# Mutations in a helical minibinder against an archaeal glycine cleavage system H protein

The surface covered by the binder consisted of several β-strands and their adjoining loops, where acidic side chains lay among glycines and nonpolar residues. It belonged to a probable glycine cleavage system H protein from Archaea. All structures and changes in binding described here were predicted by computation, and none was measured.

Target sequence: MVEIEGYNLPDELYYTKDHTWARVEDNGNVTVGMDAYGAKAAGNIEFIDLPMEDDEFESGEAFGSLESAKWVGGLLMPVSGTVIEVNENIEDELGLLAKDPYGEGWLIKIKPANLKDDLKTLTHGADVGPWLKKDIETRKKK

Starting binder sequence: MSRARREALQAAKDNARILTQIMQEIERIAEENPDDPEEIERLKRRFRAVWDKYRSAIRLEKALQ

In silico complex, binder last:
């Protein structure tokens, strides 16, 4: 677990530059969500659009979108794959994204297509702390 | 890959590029004129419309596999 300026990011997860995370599950599938920084930065989320089962995405493509009063953004696919499950609770309780970003706040589960190569492009392990610190410093400039 | 499938994939890529452009424009406005809610709302509506086209193109590409 990495903690920088009150943001908690598990360092066993893989992170995109736009603050989506990937968890490689024991069965080889991947769970995807938005990390604690992304959830806090988005603010009070008013709308989310998530894909359907069987939708396919390449790494780096937007699989969903979020909207708040002052922000709109894509949810970027951390690794290429096919969507096998979508969290139906999220649309009924958008607060889960901030309340439990790594548990009940998950967004999709995917069957990955090219996992080993795709993971190499993501921030993981010892790189998470330095990356997060730099990212926060860059974004604090208002 | 069929012609129709290639066209659906290209449409998805084109709309994805437009989505990125809209996100960048909202970011620019937030930095330069953070209290322009009407323009931000217009861009959010456009983002959602382009997002729907992106989703439709992805689903069509998959249906043509």
């Amino acid at each position: 677990m990495v903690e920088i300026e009150g943001y908690n990011l598990p360092d066993e997860l893989y992170y995109t530059k736009d603050h989506t995370w990937a968890r490689v599950e024991d069965n080889g599938n991947v769970t995807v969500g938005m990390d604690a920084y992304g959830a806090k930065a988005a603010g009070n989320i008013e709308f989310i659009d998530l894909p359907m089962e069987d939708d396919e995405f390449e790494s780096g493509e937007a699989f969903g979108s979020l909207e708040s009063a002052k922000w709109v953004g894509g949810l970027l696919m951390p690794v290429s794959g096919t969507v096998i499950e979508v969290n139906e609770n999220i649309e009924d309780e958008l607060g889960l994204l901030a309340k439990d970003p790594y548990g009940e706040g998950w967004l999709i589960k995917i069957k990955p297509a090219n996992l080993k190569d795709d993971l190499k492009t993501l921030t993981h392990g010892a790189d998470v702390g330095p990356w997060l610190k730099k990212d926060i410093e860059t974004r604090k400039k208002k | 890959m069929s012609r129709a499938r290639r066209e659906a994939l290209q449409a998805a890529k084109d709309n994805a590029r437009i989505l990125t452009q809209i996100m960048q424009e909202i970011e620019r406005i937030a930095e330069e004129n953070p209290d322009d809610p009407e323009e931000i709302e217009r861009l959010k509506r456009r983002f959602r419309a382009v997002w729907d086209k992106y989703r439709s193109a992805i689903r069509l590409e998959k249906a043509l596999q």

The 65-residue binder met the target with two helices, chiefly the second. Each variant was made from the reference, the best design up to that point, and compared with it. Residues belong to the binder unless identified as the target's.

## Lys62 to Tyr

Lys62, late in the second helix, rested against target Asp54. Its mutation to Tyr left predicted affinity essentially unchanged. The ring lay against target Glu56 instead, apparently exchanging one contact for another of similar value.

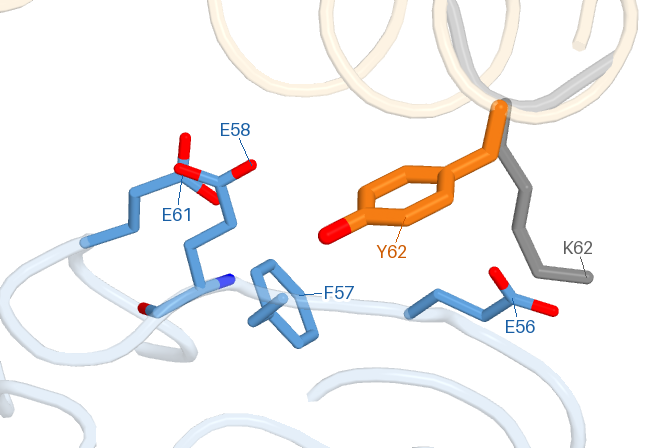
Lys62 to Tyr near target Glu56 and Glu61, with the old binder superposed on the new pose, the old side chain gray, the new one orange and target residues blue. In every panel, a dashed line is a polar contact in that particular model; only those that persist from model to model count as bonds in the text.

## Lys44 to Glu and Phe47 to Trp

In the second helix, Lys44 touched target Glu67 and hydrogen-bonded to the backbone of target Ser68 and Ala69, while Phe47 covered target Ser65 and Val72. With Glu and Trp in their places, the modelled interface deteriorated. No reliable pose emerged. Charge repulsion and crowding were both plausible, but their effects could not be separated.

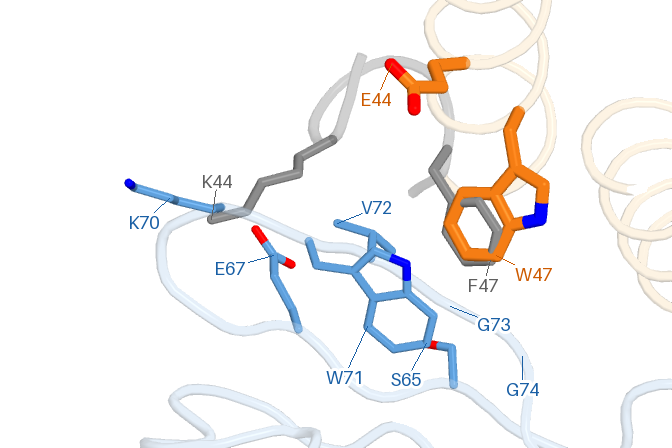
Lys44 to Glu and Phe47 to Trp, with target Ser65, Glu67 and Val72.

## Lys62 to Arg

Lys62, still against target Asp54, was next mutated to Arg. Predicted affinity increased, and this variant became the reference. Arg62 lay along target Glu56, hydrogen-bonded to its backbone and formed a salt bridge with target Glu61. Its branched, charged tip probably joined partners that neither Lys nor Tyr engaged together, although packing elsewhere also shifted.

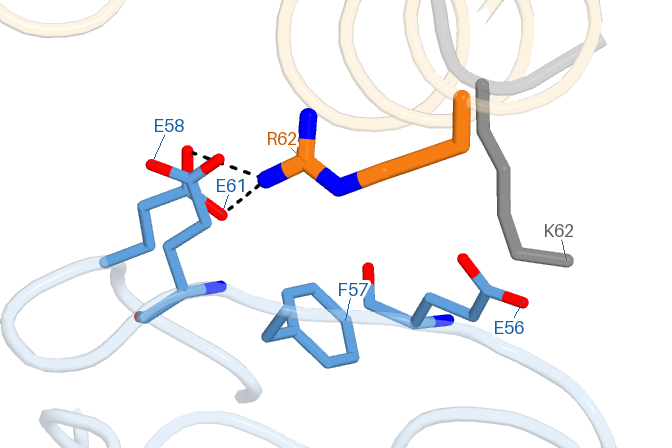
Lys62 to Arg near target Glu56 and Glu61, with the old binder superposed on the new pose.

## Ile26 to Val

Ile26, in the first helix, contacted target Val72. Shortening it to Val improved the modelled interface, and the mutation was retained. Val26 touched both Trp71 and Val72 of the target, while Phe47 reached target Gly73, suggesting that the smaller side chain allowed a closer fit.

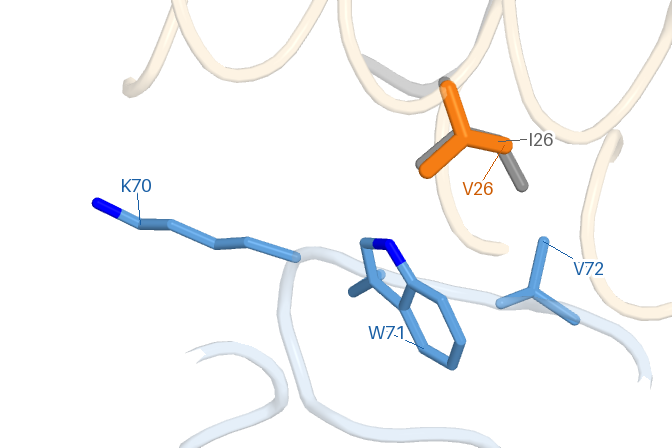
Ile26 to Val beside target Lys70, Trp71 and Val72.

## Ile40 to Glu

Ile40, in the second helix, only grazed target Ala69. When it became Glu, predicted affinity decreased sharply, and the binder could not be placed with confidence. So slight a contact did not explain the loss; the charge may have disturbed packing between the binder's helices or been repelled by the acidic target.

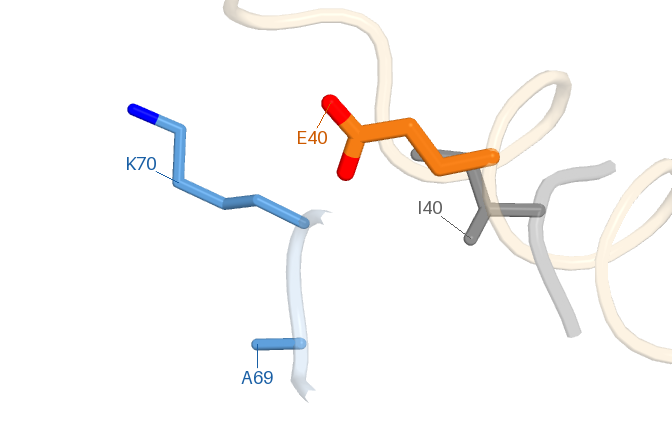
Ile40 to Glu near target Ala69 and Lys70.

## Met23 to Ser

Met23 of the first helix lay across target Val72 and Gly73. The modelled interface improved on mutation to Ser, which was carried forward. Ser23 hydrogen-bonded to the backbone of target Val72. A short hydroxyl side chain probably suited this accessible stretch of strand better than a long nonpolar one.

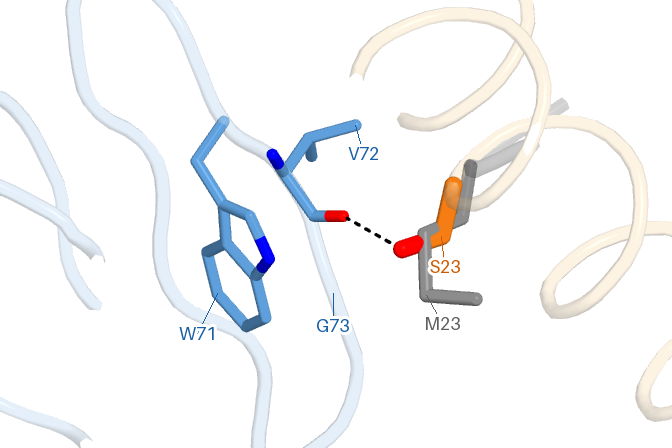
Met23 to Ser beside target Trp71, Val72 and Gly73.

## Ser56 to Ala

Ser56, in the second helix, had no persistent contact with the target. Mutation to Ala made no appreciable difference to predicted affinity. Ala56 likewise found no partner, consistent with a position outside the interface.

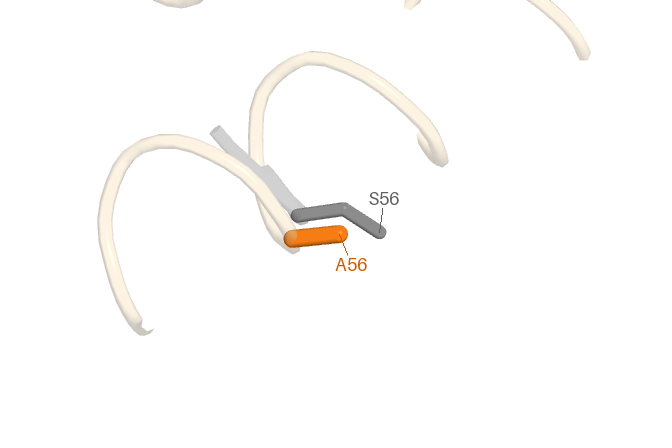
Ser56 to Ala, with no target residue close enough to draw.

## Tyr54 to Met

Tyr54 of the second helix leaned on target Ala62 and hydrogen-bonded to its backbone. With Met there, the modelled interface deteriorated. Met54 scarcely reached that alanine and lacked a hydroxyl for the bond, a loss that new polar contacts from Arg55 and Gln65 apparently did not offset.

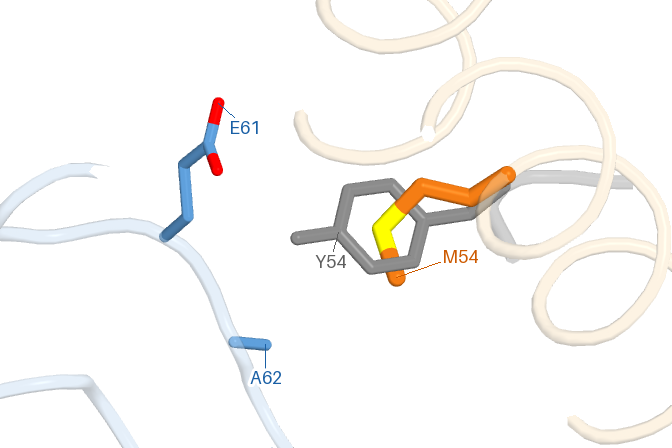
Tyr54 to Met beside target Glu61 and Ala62.

## Phe47 to His

Phe47, now covering target Ser65, Val72 and Gly73, was mutated to His. Predicted affinity stayed about level, and the reference kept Phe. His47 touched only target Val72, but its flat aromatic ring may have preserved enough of the original shape.

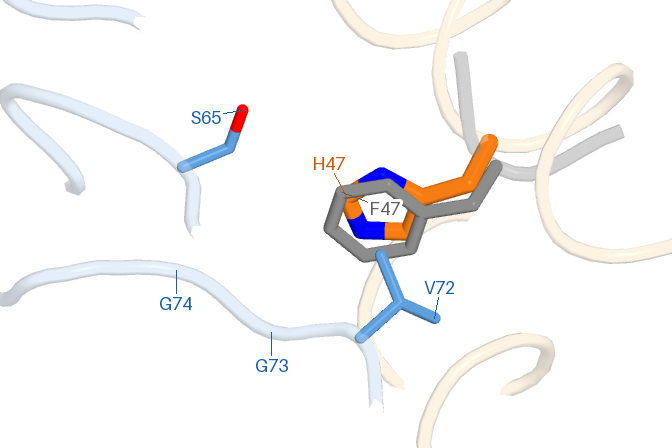
Phe47 to His, with target Ser65, Val72 and Gly73.

## Arg48 to Gln and Ile58 to Met

Along the second helix, Arg48 formed a salt bridge with target Glu67, and Ile58 contacted target Phe57. Mutating them to Gln and Met decreased predicted affinity. Gln48 touched target Phe47 and hydrogen-bonded to target Glu67, while Met58 met target Phe57 and Glu61. The lost charge pair was a plausible cause, though neither mutation was tested alone.

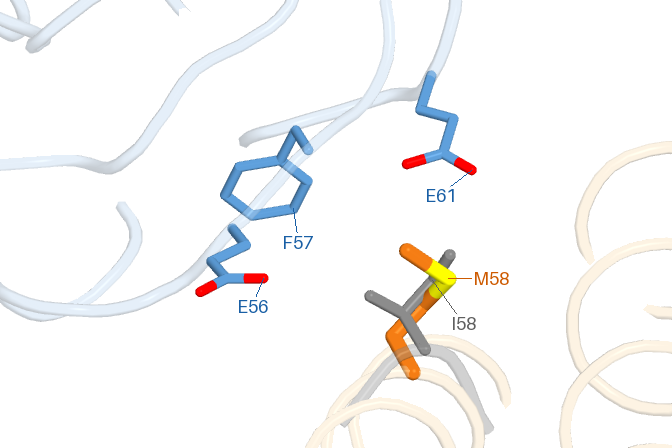
Ile58 to Met near target Glu56, Phe57 and Glu61.

## Arg55 to Met and Gln65 to Arg

Arg55, in the second helix, paired with target Asp49, whereas the terminal Gln65 merely brushed target Glu56. With Met and Arg substituted, the modelled interface improved, and both mutations entered the reference. Met55 settled against target Phe57, and Arg65 formed salt bridges with target Glu56 and Glu58. The nonpolar packing, the new charge pairs or both could have outweighed the bridge given up.

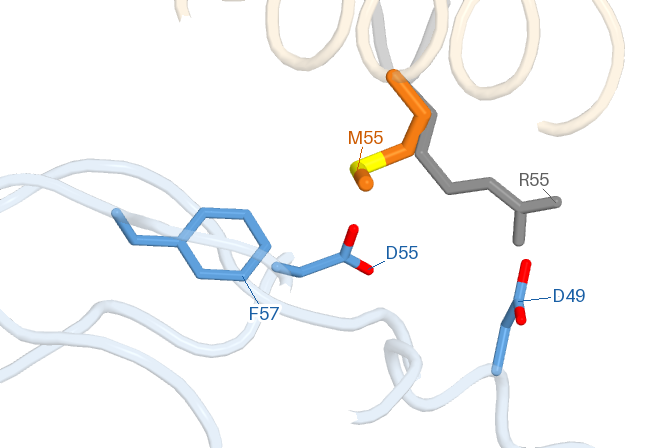
Arg55 to Met among target Asp49, Asp55 and Phe57.

## Asp52 to Pro

Asp52 sat in the second helix without a stable target contact. Predicted affinity was much the same after its mutation to Pro, which also stayed clear of the target. Proline usually strains a helix, and the contacts did not explain its tolerance here.

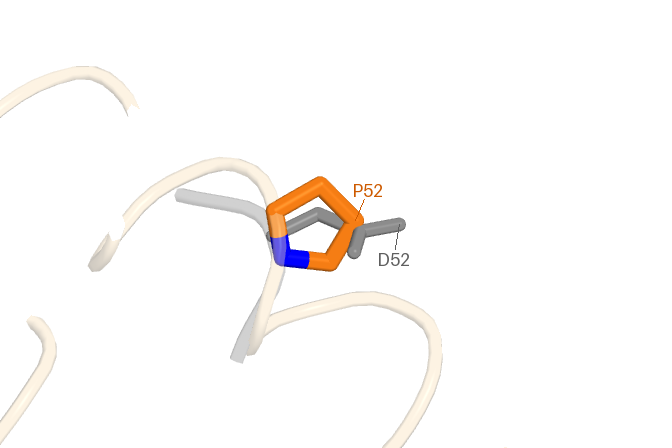
Asp52 to Pro, with no target residue near enough to show.

## Phe47 to Thr

The ring of Phe47, over target Ser65, Val72 and Gly73, was exchanged for the small side chain of Thr. The modelled interface deteriorated. Thr47 kept only target Val72, with which Lys44 lost contact. Thr was probably too short to cover the patch.

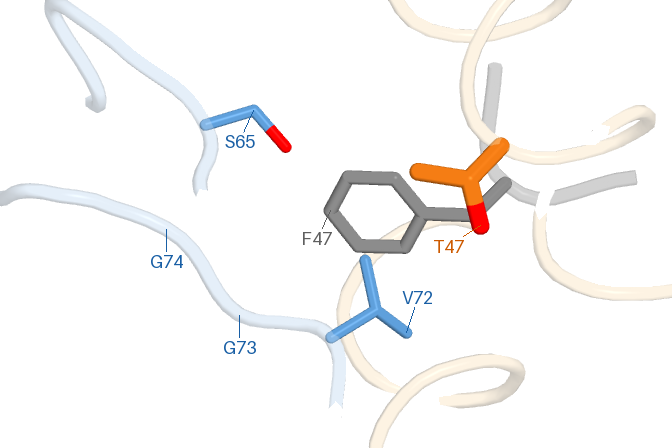
Phe47 to Thr, with target Ser65, Val72 and Gly73.

## Ser23 to Thr

Ser23, hydrogen-bonded to the backbone of target Val72, was mutated to Thr. Predicted affinity held steady, so Ser remained. Thr23 kept the bond and added contacts with target Trp71 and Gly73, while other contacts were gained and lost elsewhere. The shared hydroxyl seemed to matter more than the extra methyl group.

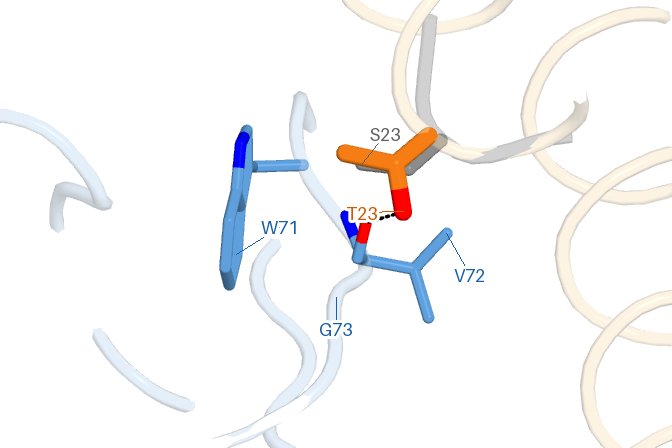
Ser23 to Thr beside target Trp71, Val72 and Gly73.

## Ala30 to Ser

Ala30, in the first helix, touched target Lys70. Mutation to Ser neither improved nor worsened the modelled interface appreciably. Ser30 kept the contact and added a hydrogen bond to that lysine's backbone, perhaps only repaying the cost of removing water from the hydroxyl.

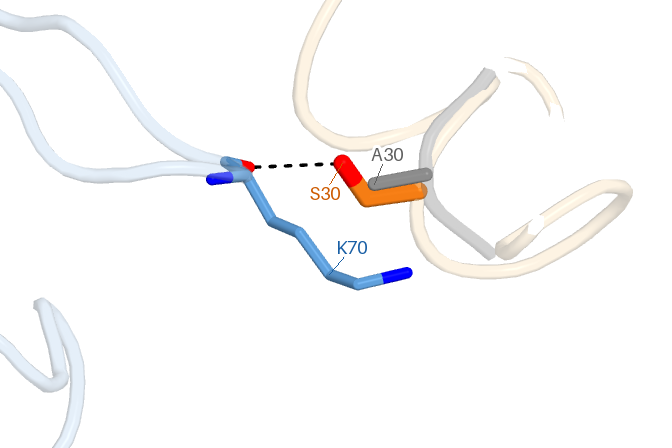
Ala30 to Ser beside target Lys70.

## Phe47 to Leu

Leu was next substituted for Phe47, which spanned target Ser65, Val72 and Gly73. Predicted affinity decreased. Like His and Thr, Leu47 touched only target Val72, so these contacts did not explain why His fared better. The comparison suggested that a flat ring counted for more than hydrophobicity alone.

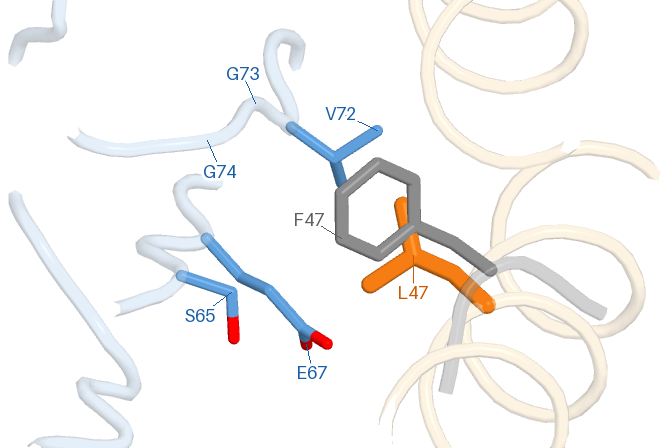
Phe47 to Leu, with target Ser65, Glu67, Val72 and Gly73.

## Leu9 to Arg and Gln21 to Glu

Neither Leu9 nor Gln21, both in the first helix, engaged the target consistently. Their mutation to Arg and Glu left the modelled interface comparable to that of the reference. Arg9 formed a salt bridge with target Glu58, and Glu21 found no partner. The bridge may have been too exposed to help, or was offset by the added acid.

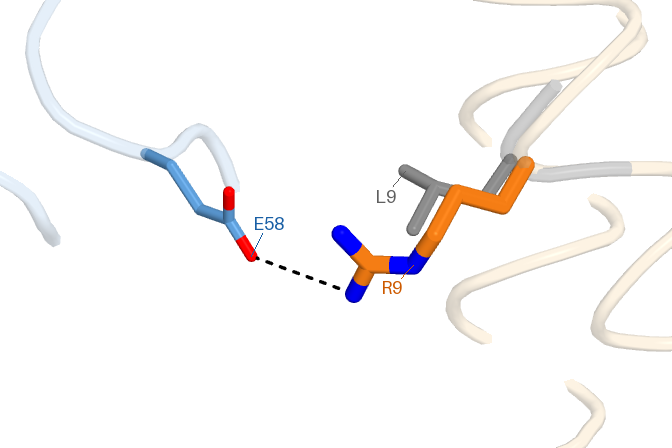
Leu9 to Arg near target Glu58.

## Arg59 to Met

Arg59 of the second helix formed a salt bridge with target Asp55. Predicted affinity hardly moved on mutation to Met. Met59 rested on the same aspartate, implying that this charge pair was replaceable.

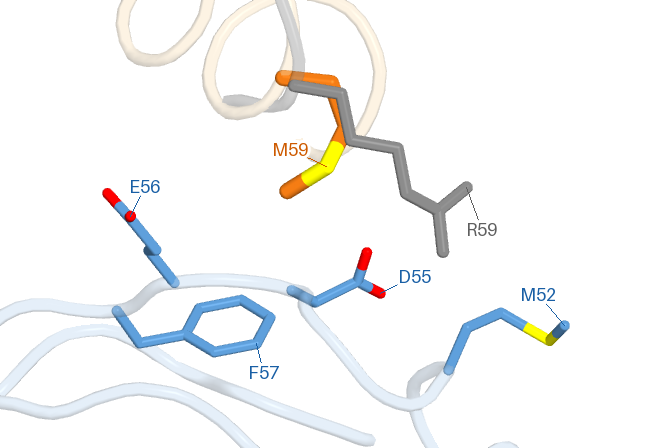
Arg59 to Met near target Met52, Asp55 and Phe57.

## Asp52 to Ala

Asp52, still without a lasting target contact, was mutated to Ala. No clear change in predicted affinity followed. Ala52, like Asp and Pro, remained off the target, suggesting that this side chain contributed little.

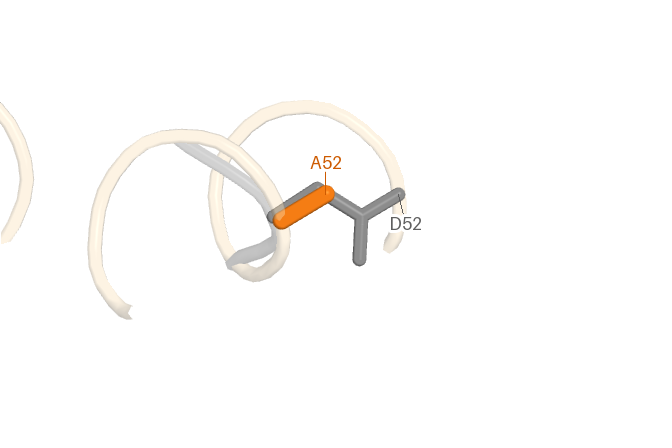
Asp52 to Ala, with no target residue within drawing range.

## The combined mutations

The best design carried Met23 to Ser, Ile26 to Val, Arg55 to Met, Lys62 to Arg and Gln65 to Arg. Its predicted affinity was far higher than that of the starting binder, and its interface was modelled with confidence.

Final binder sequence: MSRARREALQAAKDNARILTQISQEVERIAEENPDDPEEIERLKRRFRAVWDKYMSAIRLERALR

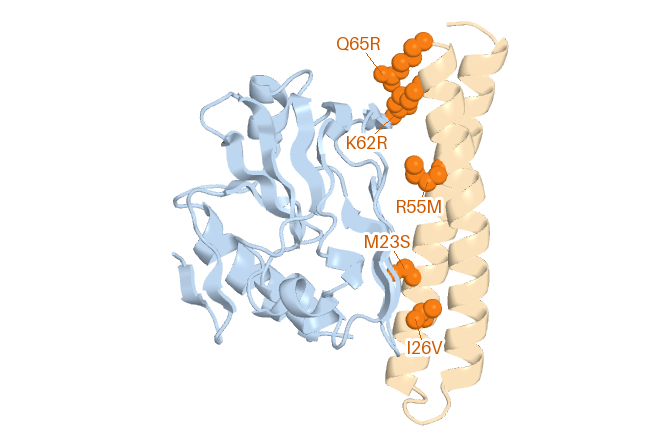
The final complex, with the target pale blue, the binder pale orange and side chains that differ from the start as orange spheres.

Overall, the predictions favored aromatic side chains from the second helix over the target's small residues: Phe or His at position 47, near target Val72, and Tyr54 bonded to the backbone of target Ala62. Between them, Trp51 covered target Ala62 to Ser65 and hydrogen-bonded to target Asp49, although it was never varied. On the first helix, compact residues were preferred, with Ser or Thr at 23 bonding to the target backbone and Val at 26 against target Trp71 and Val72.

Around this center, the favored design set basic residues against acids: Lys44 and Arg48 met target Glu46 and Glu67, while Arg62 and Arg65 engaged target Glu56, Glu58 and Glu61. Arg65 was assessed only together with Met55, which joined Ile58 on target Phe57. Not every salt bridge raised predicted affinity, and positions 52, 56 and 59 tolerated the mutations tried. The predictions disfavored Glu at 40 most strongly, along with Thr or Leu at 47, Met at 54, and the pairs Glu44 with Trp47 and Gln48 with Met58.